The surface covered by the binder consisted of a tryptophan-rich β-strand near the start of the target chain, together with adjoining loop and strand residues. The target was an RHS repeat domain-containing protein from Pectobacterium, of which the sequence used may be a single domain, and the binder was a 69-residue minibinder. Binding was never measured, and all structures and outcomes described here were computed by a predictive model.

The target sequence was: NRWQWWLDADGRVIRERDMAGTETHYGYDEDGHGITVRNGEGETRHFLYDGRGLLIKETAPDDTLHYRYDAAGRLTEV

The starting binder sequence was: GDLEKEVPIEFADGIQSVEASVREDENGKYLVVTFRDKNGNPLEVTLPLYADASPREAALKAVATVKSQ

Predicted starting complex, target first:
Amino acid sequence: NRWQWWLDADGRVIRERDMAGTETHYGYDEDGHGITVRNGEGETRHFLYDGRGLLIKETAPDDTLHYRYDAAGRLTEV
Amino acid sequence: GDLEKEVPIEFADGIQSVEASVREDENGKYLVVTFRDKNGNPLEVTLPLYADASPREAALKAVATVKSQ
């Protein structure tokens, strides 16, 4: 009946357990962007960022999403 | 704020895990957050949880606040 979080040395959450006991695991790149999320069913989603730090691609086994932005950083296409 | 005073910097630097639960009394809901270092030593903090707040988001905000010291 509680949430639990485990942190890396930089203070970022790398593992989370919800009240149902379902775990989520998080991975990060050298810049601290979240690059992986593994859900309680074992599915891993991957996240790719551009040089501005904006999310441009999200990939899972059966799903790929592309994100585009204008020069002001506004989302223009999903 | 008061959270920084309740979690000393030397403990905050060593936090390896956190747990949170929601409780309620006559004054409303509140969050009990327990920080643990790598040896399992606990430090428990209570925080108000306003009616429209997400408990998960409130706990994560508390973690971020402590780790930013």

In the starting model, the binder's first strand paired with the target strand, with backbone hydrogen bonds from binder Gln16, Val18 and Ala20 to target Leu7, Trp5 and Trp3, respectively. The binder's second helix lay over the side chains of those target residues. Binder Glu19 formed a salt bridge with target Arg2, and binder Arg56 formed another with target Glu16. Each candidate was made by mutating the working design, meaning the best binder so far, and was compared with it.

In the presence of Val18→Leu, predicted binding appeared diminished. The valine, in the binder's pairing strand, had both hydrogen-bonded to the backbone of target Trp5 and packed against that residue, whereas the leucine variant could not be placed with confidence. Leucine is longer and less inclined to form strands, so it may have fitted poorly here.

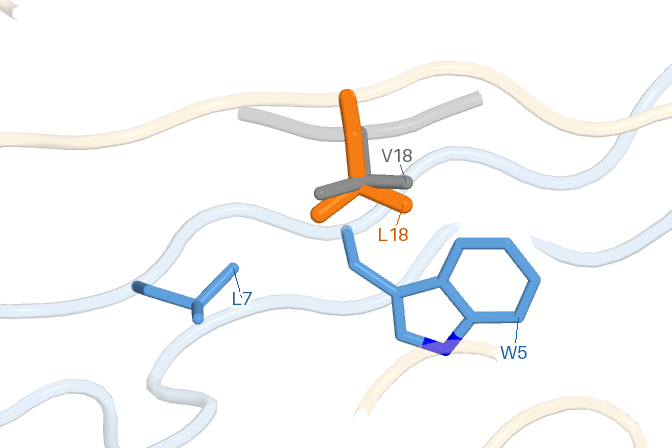
Val18→Leu beside target Trp5 and Leu7, with the old side chain in gray, the new one in orange and target residues in blue. The close-ups each come from a single predicted structure, whose polar contacts are dashed; the description keeps to bonds found in a majority of the models.

Against the target, the Glu19→His form was predicted to perform worse than the working design. The glutamate had rested on target Arg2 and Gln4 and formed the salt bridge with Arg2. No reliable binding geometry emerged with histidine, plausibly because the complementary negative charge was gone.

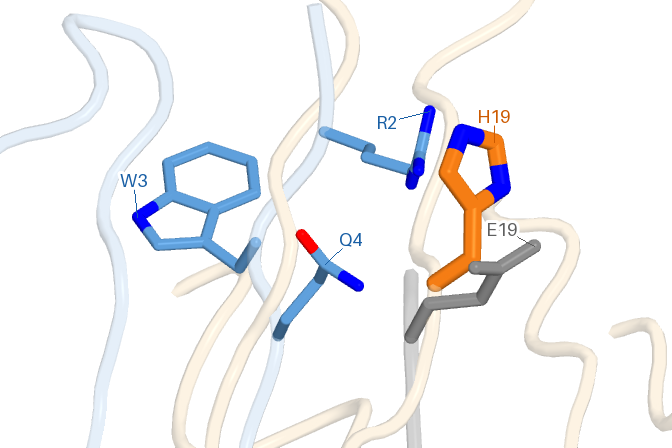
Glu19→His with target Arg2, Trp3 and Gln4, the variant superimposed on the earlier design's pose.

The next candidate, Leu60→Pro, hurt predicted binding. The leucine had packed against target Trp5 from the second helix, and without it the binder's position was uncertain. Proline offers less hydrophobic reach and lacks the amide hydrogen that a helix needs, and either could have contributed.

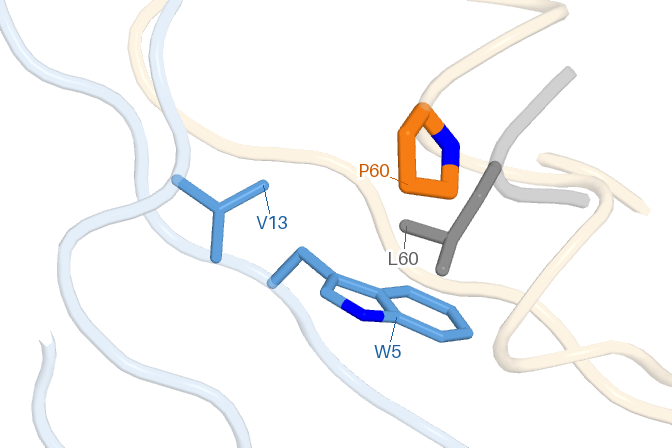
Leu60→Pro near target Trp5 and Val13.

Leu60→Arg amounted to a downgrade in modelled binding, and again no dependable complex was obtained. Arginine is readily accommodated in helices, so this result suggested that the nonpolar contact between the leucine and target Trp5 mattered in its own right.

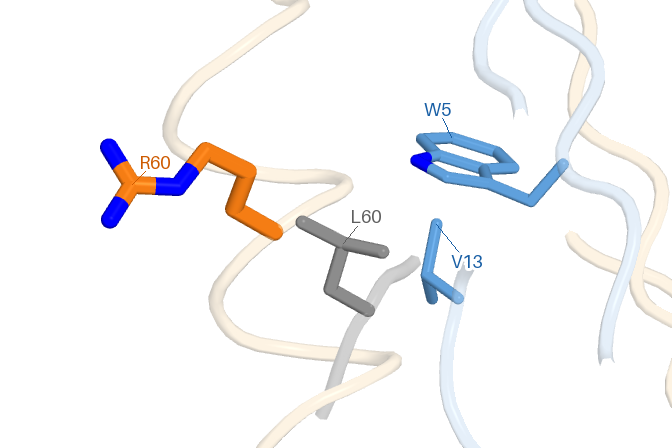
Leu60→Arg near target Trp5 and Val13.

With Ser21→Phe, predicted binding appeared greatly enhanced. The serine, in the binder's pairing strand, had only grazed target Asn1 and Arg2, while the phenylalanine packed against Arg2. An aromatic ring can lie along an arginine's aliphatic stem or stack with its charged tip, and this added contact probably explained the gain. The candidate became the working design.

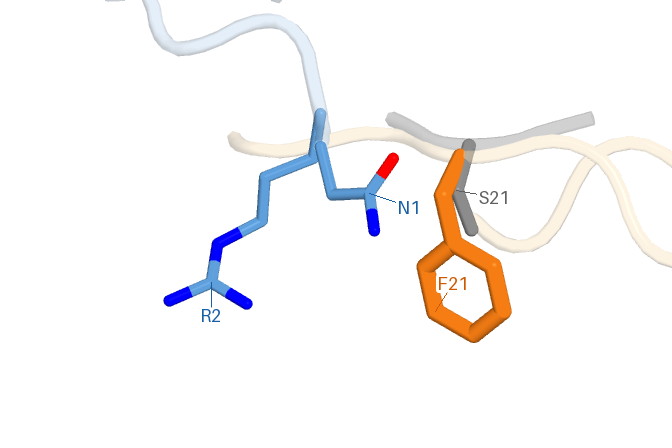
Ser21→Phe beside target Asn1 and Arg2.

The Ala20→Pro form performed far worse than the working design in the prediction. The alanine had packed on target Trp5 and hydrogen-bonded to the backbone of target Trp3, but the proline variant had no well-defined placement. Since proline cannot donate a backbone hydrogen bond, it probably disrupted the strand pairing.

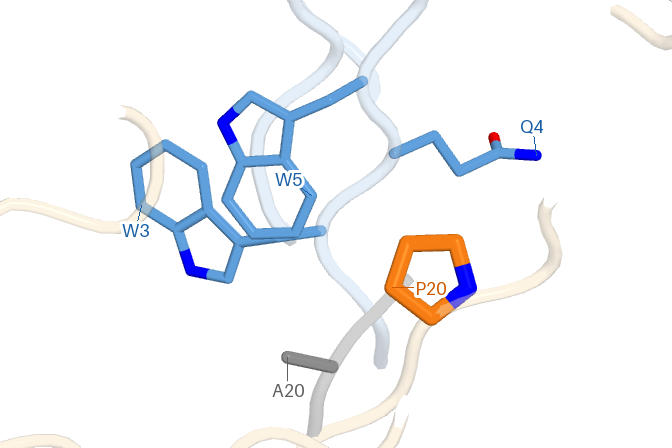
Ala20→Pro opposite target Trp3, Gln4 and Trp5.

The following candidate, Glu19→Asp, weakened predicted binding. The aspartate hydrogen-bonded to target Gln4 but lost the glutamate's packing and salt bridge with target Arg2. Elsewhere, binder Val22 came to rest on target Trp3 and binder Lys67 hydrogen-bonded to the backbone of target Gly11, without making up the loss. Together with the histidine result, this suggested that the position needed both a negative charge and enough length to reach Arg2.

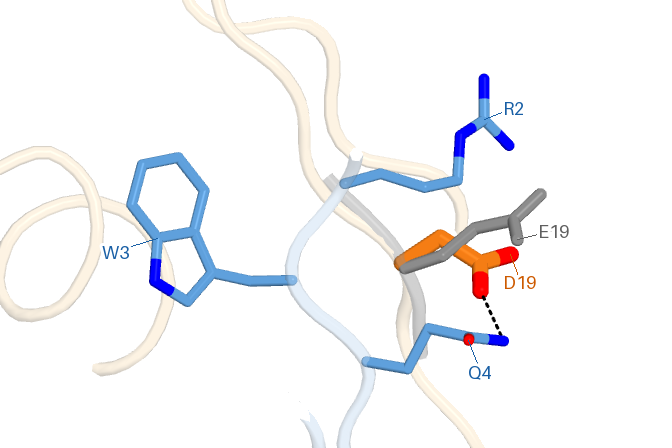
Glu19→Asp with target Arg2, Trp3 and Gln4.

Ile9→Pro represented an upgrade in computed binding. Neither residue, in the binder's first helix, made lasting contact with the target, so the contacts did not explain the improvement. The mutation was carried forward.

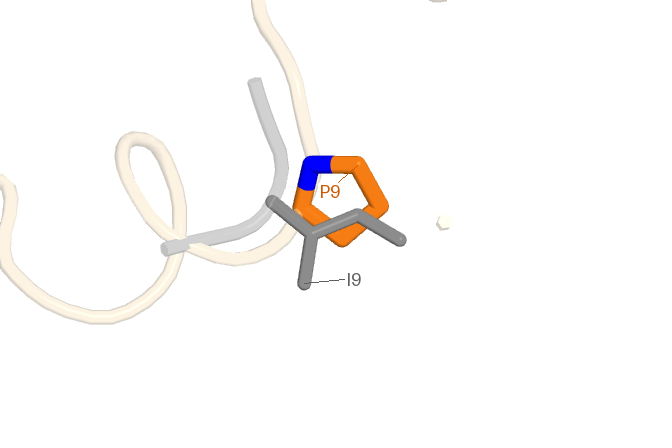
Ile9→Pro, with no target residue close enough to be drawn.

In the presence of Ile15→Thr + Gln16→Phe + Arg56→Ala + Leu60→Phe, predicted binding appeared greatly diminished. Binder Ile15 had packed on target Leu7 and binder Gln16 had paired with its backbone, while binder Arg56 had engaged target Trp3 and Glu16, and binder Leu60 target Trp5. The candidate could not be positioned reliably, and with strand, loop and helix all altered, no single mutation could be blamed.

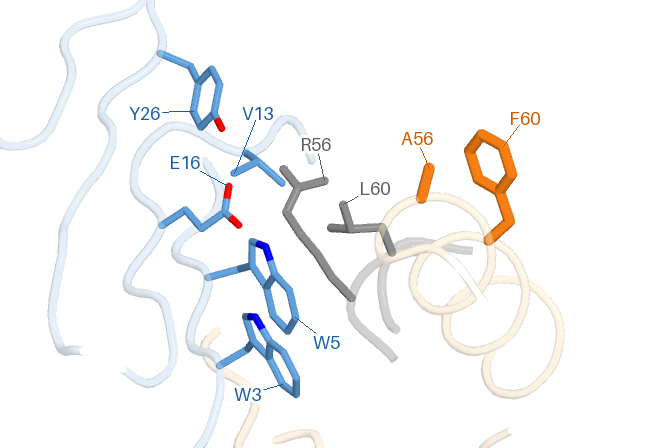
Arg56→Ala + Leu60→Phe with target Trp3, Trp5, Val13, Glu16 and Tyr26, the variant superimposed on the earlier design's pose.

Against the target, the Arg56→Phe form was predicted to fare far worse than the working design. From the second helix, the arginine had lain against target Trp3 while forming its salt bridge with target Glu16. The phenylalanine packed on target Trp5 and Glu16 instead. An uncharged ring beside a carboxylate was probably a poor substitute for a side chain that suited both the tryptophan and the acid.

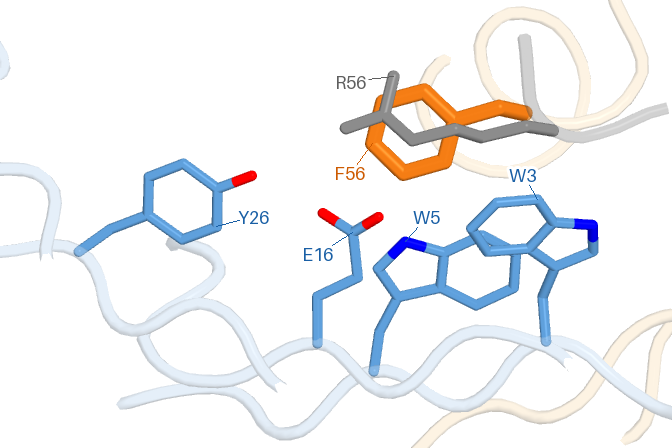
Arg56→Phe among target Trp3, Trp5, Glu16 and Tyr26.

The next candidate, Glu4→Asp + Gln16→Glu + Ser17→Thr + Lys67→Val, helped predicted binding. Binder position 4 remained out of steady contact, position 16 kept its backbone bond to target Leu7, and Thr17 packed on target Trp6 as the serine had. Binder Val67 settled against target Gly11, which the lysine by then only brushed, and binder Val63 regained its contact with target Leu7. Threonine's preference for strands or closer packing by the helix may have helped, although neither was tested separately. All four mutations entered the working design.

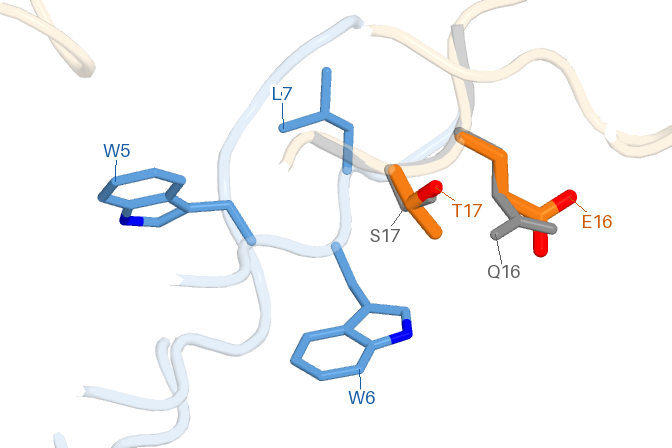
Gln16→Glu + Ser17→Thr alongside target Trp5, Trp6 and Leu7.

Asp52→Gly was essentially neutral for modelled binding and was not retained. This binder loop position had no persistent contact with the target before or after, consistent with the lack of effect.

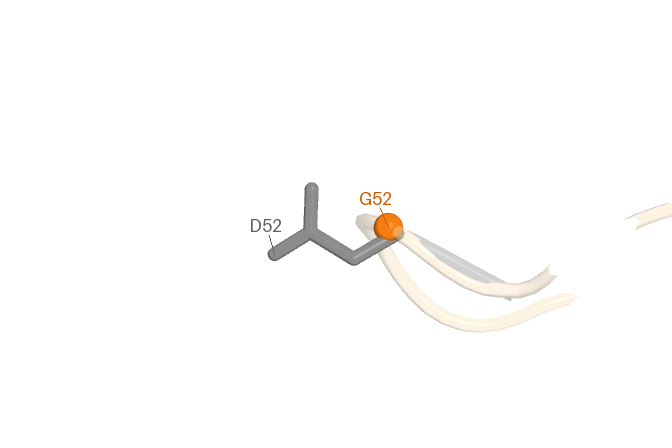
Asp52→Gly, with no target residue near enough to be shown.

With Val63→Ile, predicted binding appeared largely unaffected. The valine, in the second helix, had packed on target Leu7, and the isoleucine kept that contact while also reaching target Trp5. The extra methyl group was apparently accommodated without clear benefit, and the valine was kept.

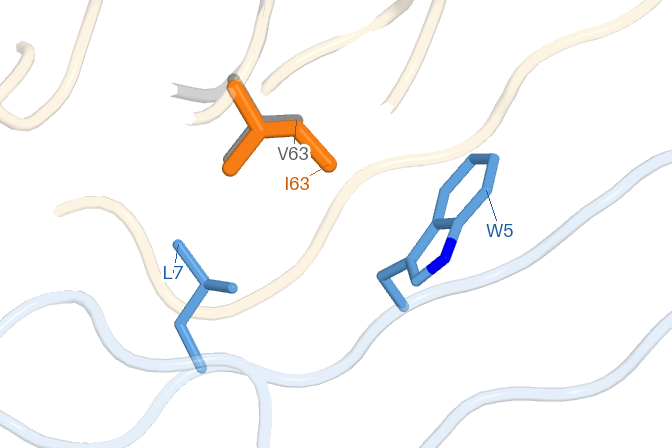
Val63→Ile beside target Trp5 and Leu7.

The Ala59→Gly form performed on a par with the working design in the prediction. The alanine had packed on target Trp5, which the glycine scarcely reached. Its methyl group therefore seemed to contribute little, unlike the neighbouring binder Leu60. The working design was unchanged.

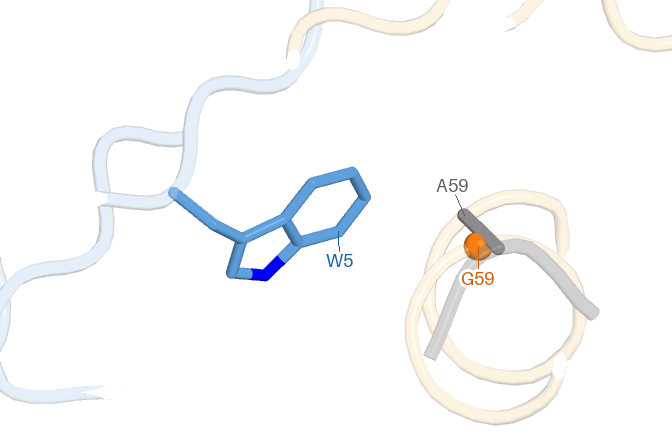
Ala59→Gly next to target Trp5.

The following candidate, Val18→Ala + Glu19→Asp + Arg56→Met + Ala59→Pro, severely hurt predicted binding. It altered binder residues that packed on target Trp5 and those responsible for the salt bridges, including Arg56, which by this stage also hydrogen-bonded to target Tyr26. No credible arrangement of the complex was found. Glu19→Asp had already been unfavourable alone, and a helical proline may have added strain, but the contributions could not be separated.

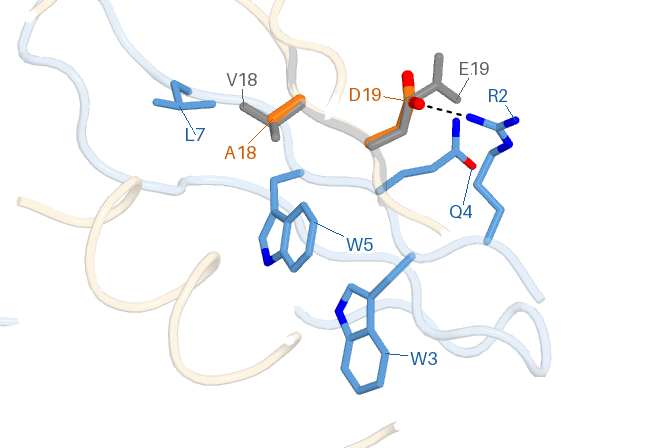
Val18→Ala + Glu19→Asp opposite target Arg2, Trp3, Gln4, Trp5 and Leu7.

Ile15→Val + Glu16→Lys + Glu19→Pro + Val63→Ile amounted to a large downgrade in computed binding. Binder positions 15, 16 and 63 had all contacted target Leu7, and position 19 target Arg2, but the candidate's placement was unresolved. Because Val63→Ile had been neutral alone, the cause probably lay among the others. Proline at position 19, which removed the acid and could distort the strand, was one plausible source.

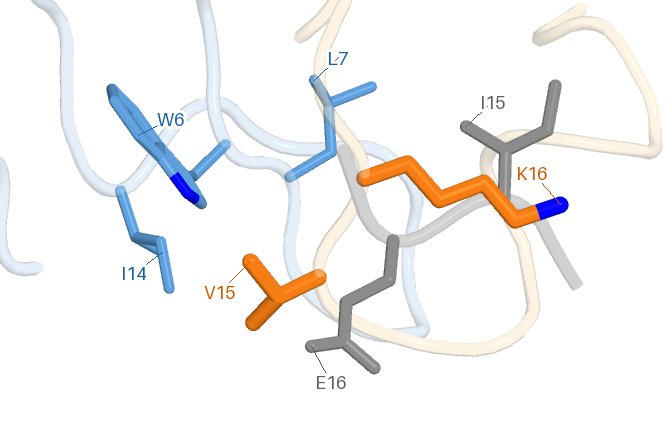
Glu16→Lys + Ile15→Val in the binder, near target Trp6, Leu7 and Ile14.

In the presence of Ala58→Leu, predicted binding appeared about the same. Although the position lay in the binder's second helix, neither side chain consistently touched the target, so the added bulk presumably had nothing to engage. The mutation was not kept.

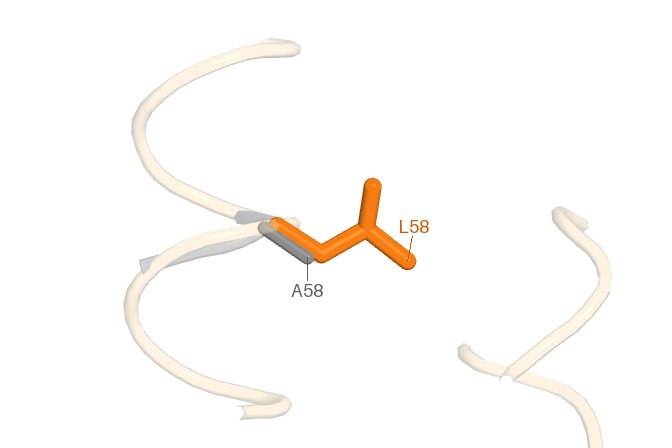
Ala58→Leu, with no target residue within drawing range.

Against the target, the Glu16→Ile + Val18→Ile + Glu19→Leu + Pro55→Met form was predicted to do far worse than the working design. Binder positions 16 and 18 kept their backbone bonds, and the hydrophobic side chains found additional partners on the target: Ile18 reached Leu7, Met55 reached Trp5 as well as Trp3, and Leu19 packed on Arg2 and Gln4, though without the salt bridge. The binder also shifted. Its Ile15 left target Leu7, its Thr17 left target Trp6, and its Arg56 moved from target Trp3 to Trp5 and Val13. The new nonpolar contacts apparently did not compensate for the lost charge pair and displaced packing.

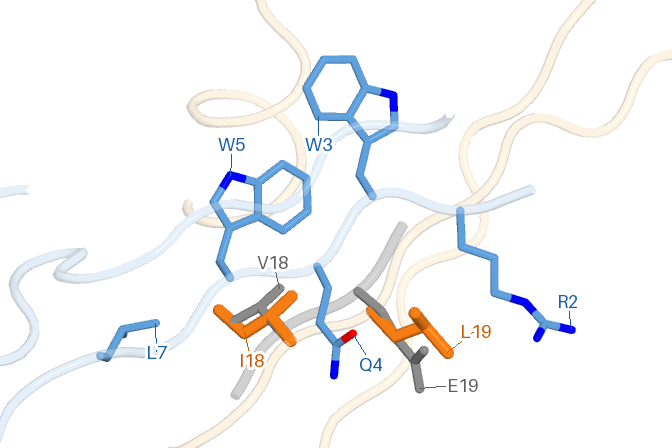
Val18→Ile + Glu19→Leu along target Arg2, Trp3, Gln4, Trp5 and Leu7.

The next candidate, Ile15→Val + Glu19→Lys + Phe21→Tyr + Leu60→His, weakened predicted binding. The original residues had contacted target Leu7, Arg2 and Trp5, but the binder now adopted a different pose in which none of the replacements held a stable contact. Lysine might have been repelled by target Arg2, and histidine might have been too polar for the leucine's place against target Trp5, although neither mutation was isolated.

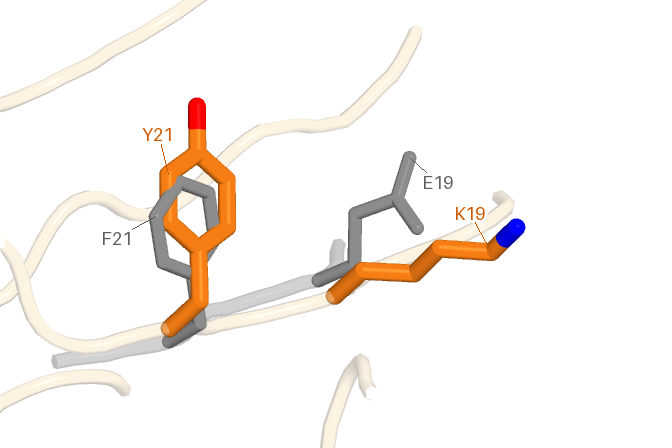
Glu19→Lys + Phe21→Tyr, with the earlier binder superimposed on the new pose and no target residue close enough to be drawn.

The best design overall thus carried Ser21→Phe, Ile9→Pro and Glu4→Asp + Gln16→Glu + Ser17→Thr + Lys67→Val. It was predicted to bind far better than the starting design, and its interface was modelled with confidence.

Its sequence was: GDLDKEVPPEFADGIETVEAFVREDENGKYLVVTFRDKNGNPLEVTLPLYADASPREAALKAVATVVSQ

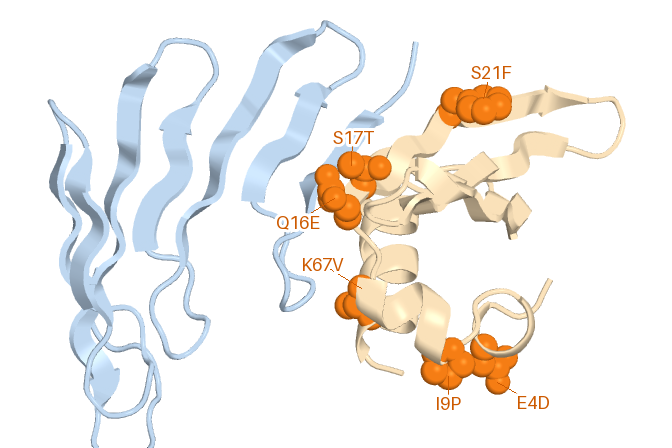
The whole final complex, with the target in pale blue, the binder in pale orange and the side chains that differ from the start as orange spheres.

Taken together, the predictions favoured a binder strand whose positions 16, 18 and 20 paired with the backbone of target Leu7, Trp5 and Trp3, with a helix covering those side chains. Target Trp5 was best served by aliphatic residues, namely valine at binder position 18 and leucine at 60. Position 59 tolerated alanine or glycine, and position 63 valine or isoleucine. Binder Ile15, Thr17, Pro55 and Val67 completed the packing on target Leu7, Trp6, Trp3 and Gly11, respectively, although their individual value was not established. Target Arg2 favoured both a glutamate at binder position 19 and a phenylalanine at 21, while arginine at binder position 56 suited the pocket formed by target Trp3, Glu16 and Tyr26. The predictions argued against proline at positions 20 and 60, a positive charge at 60, leucine at 18, a shorter acid at 19, and exchanging either salt bridge for hydrophobic bulk.